Researcher: The target is an AhpC/TSA family protein from Actinomycetes, possibly a single domain, and the binder is a nanobody, numbered sequentially.

Target: MTALTTRAALAATAVLLAATACSSGTDLADVDYYLDLSDDPMPASEMELSTLDGDPWHFTDVADDRLTLLFFGYTSCPDVCPMTMAEIALALENAEADAEDFDVVMVTSDPARDTGEQLRSWLDRFDPDFQGVRGDIDVTVEAAMDYGVPIEAPQETDGEYLVSHGGRIIVLTPDGEAAGLFEEGVEADEIAELLPVLSGELL

Starting nanobody: QVQLQESGGGLVQPGGSLRLSCAASGSLSIYLAAGWYRQPPGKQREWVATIVLDFVTMYADSVKGRFAISRDNAKNTVYLQMNDLKPEDTAVYYCNARRGLDRSWGQGTQVTVSS

Structure prediction before any mutation:
């Protein structure tokens, strides 16, 4: 009787700790790596881009039952872009079933060099389900501005070819609106922590 | 912050090879990316190569096919294998490691390719 009551007390302690962890979900306002825009989302960009197969694509073409993690970058980027894609891939892997609510779209900021084949091959190194989007650079610059992550068109200066990228990961609702931004430098465990919160609040 | 120390630089003839090493003072595995940069004489530092995780590698066009970056997290070391070296590869080579926005840099190692 005493041994069973002692084991039951330890089990109750473990349940309280689990309940505390489960009930203490992350509040979006309490994290410094995420900007919450859900009270005043940025409207969907009206810019038309293309799928890697050349079909027309709009930001409202995202899935109607999932959120979209959107990033503007390019495949020849030295570190920020491949790090961002790897952090997203790790976050989705770590989130397991919670990852099912999310798609990933990368829009290239260097369409002259990022052909459909190049972009597909590059994205496959992170996840074969990551979607690539490309189009006219001027349209792409305007789309990035619409979501508050301004980029510039690639420029040649003094023999250097300079390409811009976004620094943030944009969270799109099924309507193509930006409901929040992950700050530059966000890590996979920080992203994964917010995924169930984002799907619970925005879907 | 991890401390980084490069080694393996030196004087080599054109067409030769060198292997640079970058030893970390602590666990390198918490650093998602590691890379090599170089500063040629009288020029600004330029990117050479990056490895993300231990298998996604990227190279500057000037070194593609000649240089290979790798990392060994068990040894807390990043490597740069440099083959078919050219005089324009003469530079101080720096490694870095990156986690989020934080970057740690080594002190650099001189590579001189002299004809």
């Amino acid at each position: 009787m005493t041994a069973l009551t002692t084991r039951a007390a330890l089990a109750a302690t473990a349940v309280l700790l689990a309940a505390t962890a489960c009930s203490s979900g992350t509040d979006l306002a309490d994290v410094d790596y995420y900007l919450d825009l859900s009270d005043d989302p940025m409207p969907a960009s009206e810019m038309e881009l293309s799928t890697l197969d050349g079909d027309p694509w709009h930001f409202t073409d995202v899935a109607d039952d999932r959120l979209t993690l959107l990033f503007f970058g390019y495949t020849s980027c030295p570190d920020v872009c491949p790090m961002t894609m790897a952090e997203i891939a790790l976050a989705l892997e770590n989130a397991e079933a919670d990852a099912e609510d999310f798609d990933v779209v990368m829009v290239t900021s260097d369409p002259a060099r990022d052909t459909g084949e190049q972009l597909r091959s590059w994205l496959d190194r992170f996840d074969p389900d990551f979607q690539g989007v490309r189009g006219d650079i001027d349209v792409t610059v305007e789309a990035a501005m619409d979501y508050g992550v301004p980029i510039e068109a690639p420029q040649e200066t003094d023999g250097e070819y300079l390409v811009s990228h976004g620094g943030r990961i944009i969270v799109l609702t099924p309507d193509g609106e930006a409901a929040g931004l992950f700050e530059e430098g966000v890590e996979a465990d920080e992203i994964a922590e917010l995924l169930p919160v984002l799907s619970g609040e925005l879907l | 912050q991890v401390q980084l120390q490069e080694s393996g630089g030196g004087l080599v003839q054109p067409g030769g090879s060198l292997r640079l090493s970058c030893a970390a003072s602590g666990s390198l595995s918490i650093y998602l990316a590691a890379g090599w940069y170089r500063q040629p004489p009288g020029k600004q530092r330029e990117w050479v190569a990056t490895i993300v995780l231990d298998f996604v590698t990227m190279y500057a066009d000037s070194v593609k096919g000649r240089f290979a970056i790798s990392r060994d997290n068990a040894k807390n070391t990043v490597y740069l294998q440099m083959n078919d070296l050219k005089p324009e590869d003469t530079a101080v080579y720096y490694c870095n490691a990156r986690r989020g926005l934080d970057r740690s840099w080594g002190q650099g190692t001189q590579v001189t390719v002299s004809s």

What is the site like?

Modeller: It combines a hydrophobic, largely helical patch, including target P82, M83, A86, L90, W122 and F126, with acidic residues such as D79, E87, E184, E187 and E190. All structures and binding outcomes here are computed, not measured.

Researcher: What verdict would you give the first trial, L32→I in CDR1 with V56→I in CDR2?

Modeller: Favourable; predicted binding goes up. Binder I32 keeps leucine's contacts with target M83 and E87 and adds A86, while position 56 still rests against target F126. A snugger hydrophobic fit is plausible, though neither change can be credited alone. Both enter the running best.

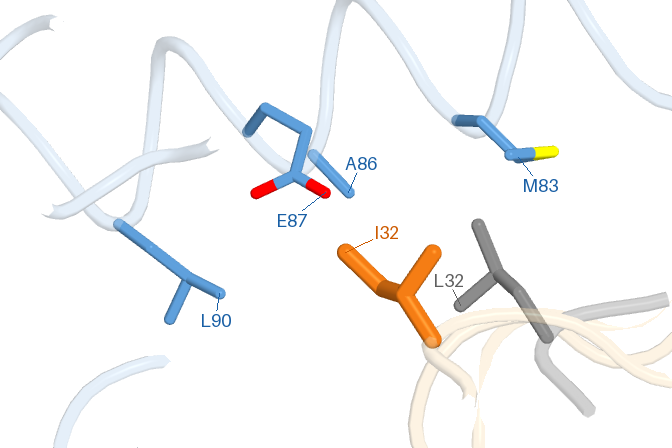
L32→I near target M83, A86 and E87, with the old side chain gray, the new one orange and target residues blue. Each close-up shows one of several predicted models, with close polar atoms joined by dashes; a bond that most other predictions lack is treated as absent in the text.

Researcher: Is M58→F in CDR2 a downgrade from the running best?

Modeller: No, essentially a lateral move in the prediction. Methionine touches target S76 and P82; phenylalanine trades S76 for W122 and F126. The extra aromatic contact brings no evident gain, so M58 stays.

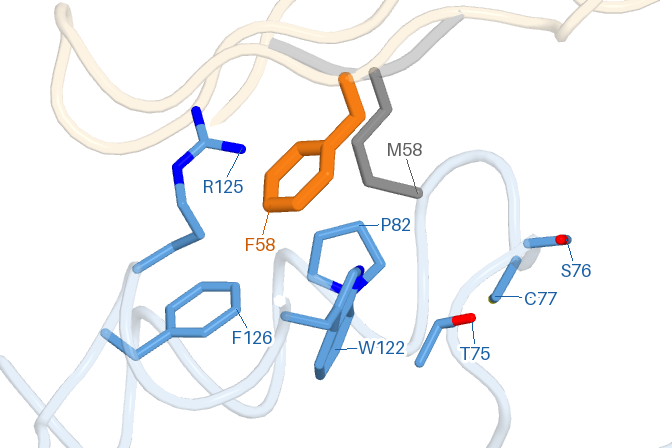
M58→F beside target S76, P82, W122 and F126.

Researcher: Does R98→G in CDR3 improve binding?

Modeller: Yes, a predicted improvement, and it is kept. That is surprising, since arginine forms a salt bridge with target D79 and lies against M83, which glycine only grazes. Binder R99 gains a salt bridge to target E87, however, and the bulky, charged R98 may cost more to accommodate than it repays.

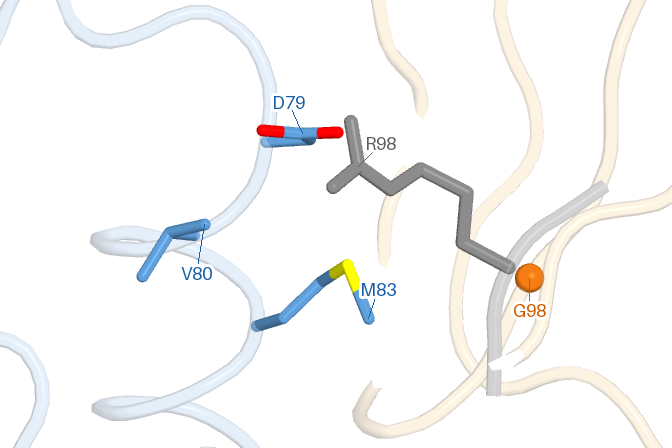
R98→G near target D79 and M83.

Researcher: Predict the outcome of I56→R.

Modeller: Complex formation is predicted to be strongly disfavoured. Isoleucine sits against target R125 and F126, whereas the variant has no reliable placement. Setting a positive charge beside R125 is a plausible cause. I56 stays.

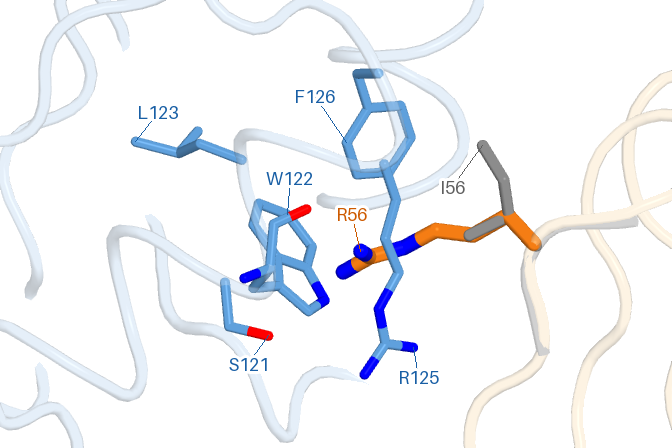
I56→R, overlaid on the earlier design's pose, near target R125 and F126.

Researcher: Estimate the effect of I56→V with L101→Y in CDR3.

Modeller: It likely impairs binding severely, so both are dropped. Valine retains target R125 and F126. Leucine 101 lies against target E184 and G185; tyrosine hydrogen-bonds to E184 but loses G185. The ring may fit this loop poorly, although the two effects cannot be separated.

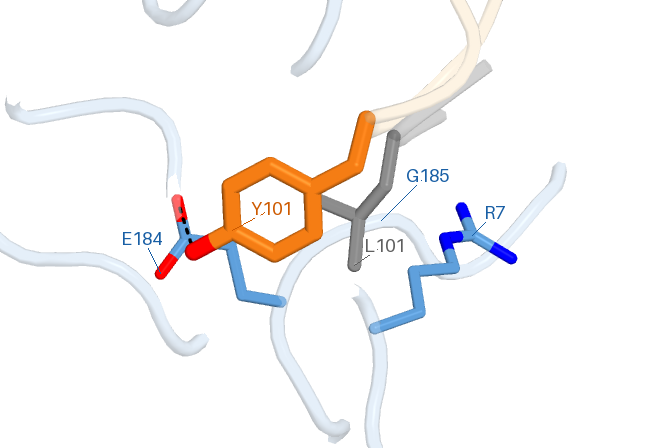
L101→Y with target E184 and G185.

Researcher: What is your verdict on R103→K in CDR3?

Modeller: Unfavourable; predicted binding goes down. Both residues form a salt bridge with target D79, but only arginine also touches M83. Charge alone appears insufficient, and R103 stays.

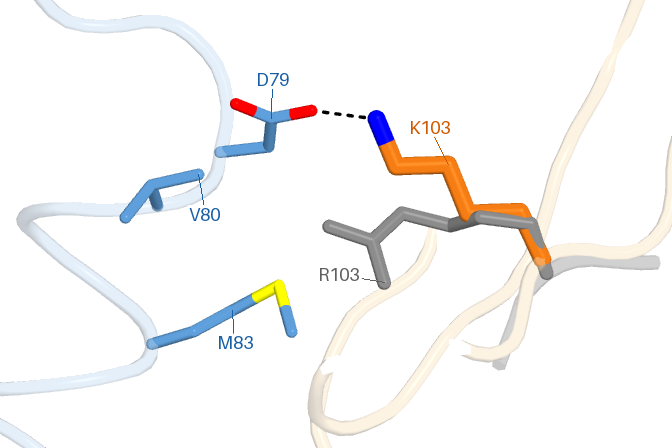
R103→K beside target D79 and M83.

Researcher: Should I32→L with R103→Y be considered a downgrade?

Modeller: No, the prediction is about level, and the running best stands. Leucine loses target A86. Tyrosine gives up the salt bridge but lies against both D79 and M83. Perhaps a broad, flat group matters more than charge at 103, though the paired change clouds that inference.

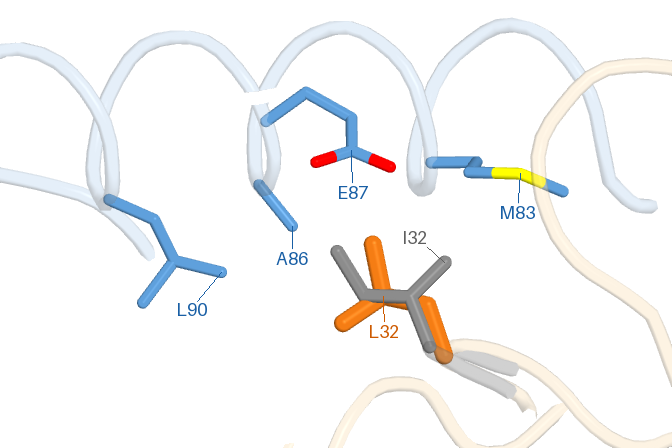
I32→L near target M83, A86 and E87.

Researcher: Is I32→L with L53→G in CDR2 an improvement?

Modeller: No, a large predicted regression, and neither is kept. Both original residues touch target A86, and the variant cannot be placed with confidence. Since L32 is tolerated in other designs, suspicion falls on glycine, which removes a hydrophobic side chain and may loosen the loop.

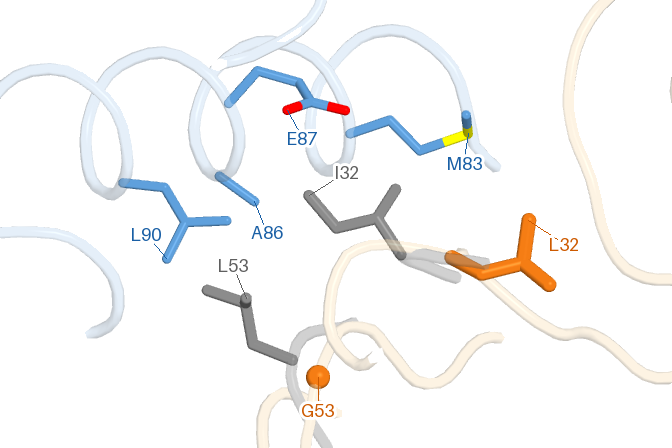
I32→L and L53→G, overlaid on the earlier design's pose, near target M83, A86 and L90.

Researcher: What does G98→M do to complex formation?

Modeller: It is predicted to favour it, and M98 joins the running best. Where glycine scarcely reaches target M83, methionine contacts both M83 and D79, although binder R99 loses its bridge to E87. A flexible, uncharged chain may fill this space without arginine's cost of burying a charge.

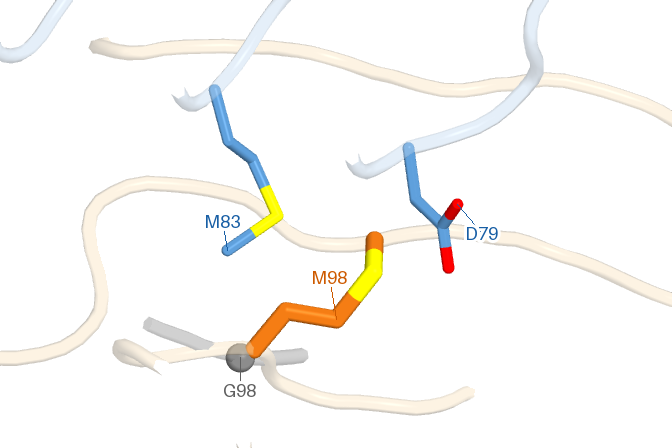
G98→M beside target D79 and M83.

Researcher: Does G100→R in CDR3 improve, impair or maintain binding?

Modeller: It likely improves it, and is carried forward. Glycine only brushes target M83, G185 and E187. Arginine lies along G185 and E187, hydrogen-bonds to the G185 backbone and forms salt bridges with E187 and E190. Its reach and charge appear well matched to this acidic corner.

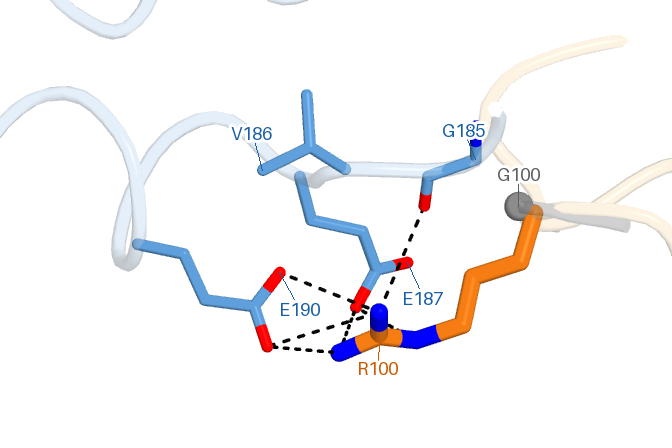
G100→R with target G185, E187 and E190.

Researcher: How would you judge R99→Y with R100→Q, both in CDR3?

Modeller: Very unfavourable; predicted binding falls sharply. Both replacements hydrogen-bond to target E187, but the salt bridges to E187 and E190 disappear, as does the bond to the G185 backbone. Neutral partners seem a poor substitute, though each change's share is unknown. Both arginines stay.

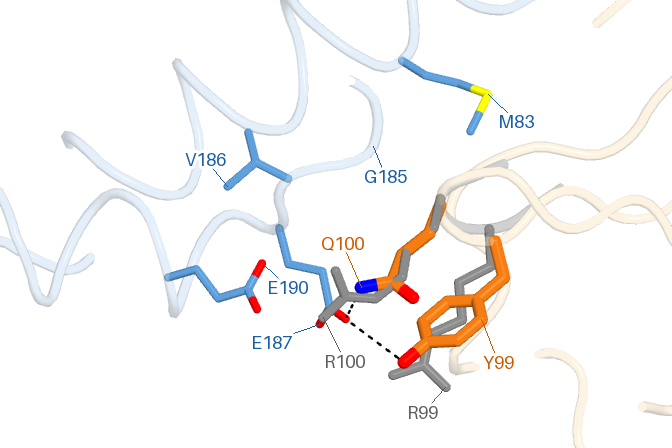
R99→Y and R100→Q near target G185, E187 and E190.

Researcher: Is M58→H a downgrade?

Modeller: Yes, a predicted downgrade, so M58 remains. Methionine now contacts target P82 and W122; histidine keeps both and adds a hydrogen bond to W122. Given that phenylalanine is tolerated, polarity in this hydrophobic spot is a likelier problem than the ring.

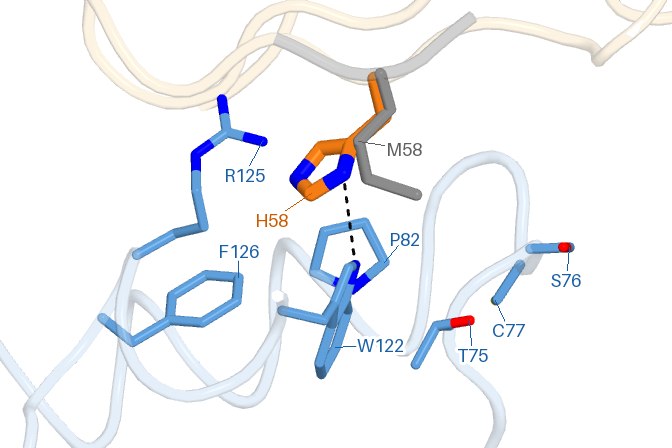
M58→H beside target P82 and W122.

Researcher: Does I32→F represent an improvement?

Modeller: No, a large regression in the prediction. Phenylalanine keeps target M83 and E87 and swaps A86 for L90. Meanwhile binder L53 loses target L90, I56 loses R125 and R103 loses M83, suggesting that the bulky ring displaces other contacts. I32 stays.

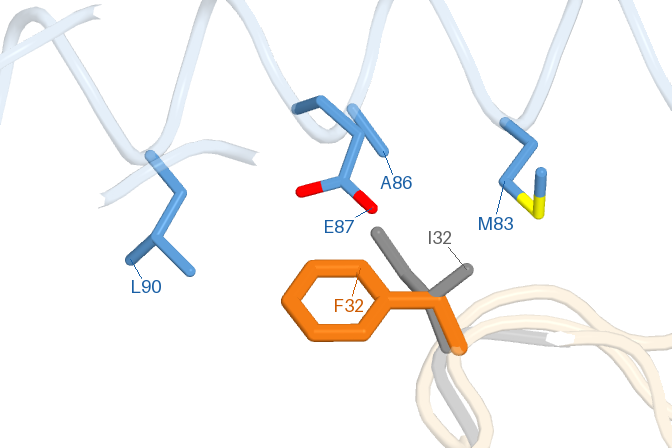
I32→F among target M83, A86, E87 and L90.

Researcher: Predict the outcome of I32→L with L53→F.

Modeller: Complex formation is predicted to be essentially unaffected, so the running best stands. Position 32 loses target A86, while F53 covers both A86 and L90, where L53 touches only L90. The changes may offset each other, and position 53 seems to have room for a ring.

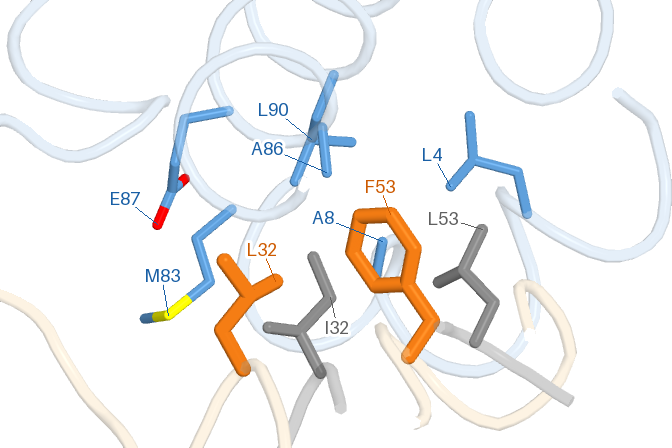
I32→L and L53→F near target M83, A86 and L90.

Researcher: What is your estimate for R100→E?

Modeller: It likely impairs binding and is dropped. Glutamate still touches target G185 and E187, but loses arginine's backbone hydrogen bond and salt bridges, and places negative charge near E187 and E190. Repulsion probably contributes.

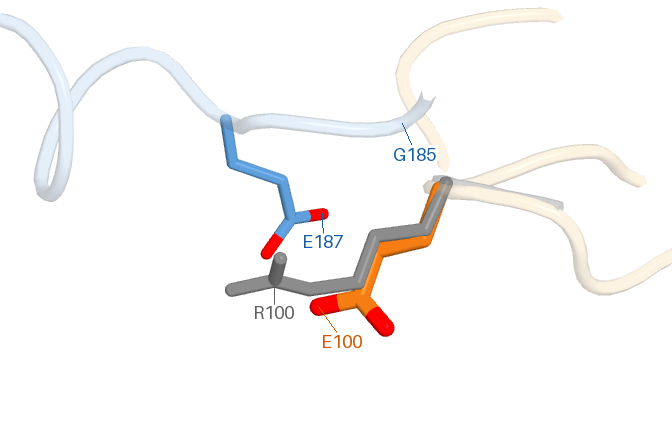
R100→E near target G185 and E187, with the old binder overlaid on the new pose.

Researcher: Which design is best overall?

Modeller: The one carrying L32→I, V56→I, R98→M and G100→R. It is predicted to bind far better than the start, with a confidently modelled interface.

Final nanobody: QVQLQESGGGLVQPGGSLRLSCAASGSLSIYIAAGWYRQPPGKQREWVATIVLDFITMYADSVKGRFAISRDNAKNTVYLQMNDLKPEDTAVYYCNAMRRLDRSWGQGTQVTVSS

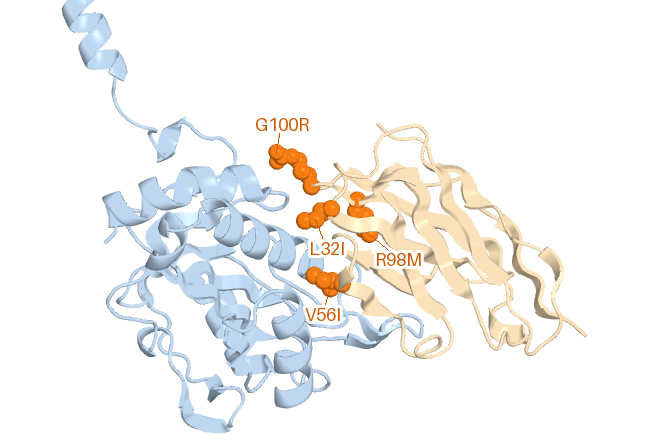
The final complex, with the target pale blue, the binder pale orange and side chains that differ from the start as orange spheres.

Researcher: What does this target want from a binder?

Modeller: The predictions favour hydrophobic cover over its helices: binder I32 and M98 on target M83, leucine or perhaps phenylalanine at 53 near L90, I56 on F126, and methionine or phenylalanine at 58 by P82 and W122. At the acidic edges they favour binder R99 and R100 facing target E187, R100 also reaching E190, and R103 spanning D79 and M83. Untested contacts persist too: binder W47 and T50 with target P78, and T57 with R125.

They disfavour phenylalanine at 32, arginine at 56 or 98, histidine at 58, glutamate at 100 and lysine at 103. On the weaker evidence of paired changes, they also discourage glycine at 53, tyrosine at 101 and neutralising both 99 and 100.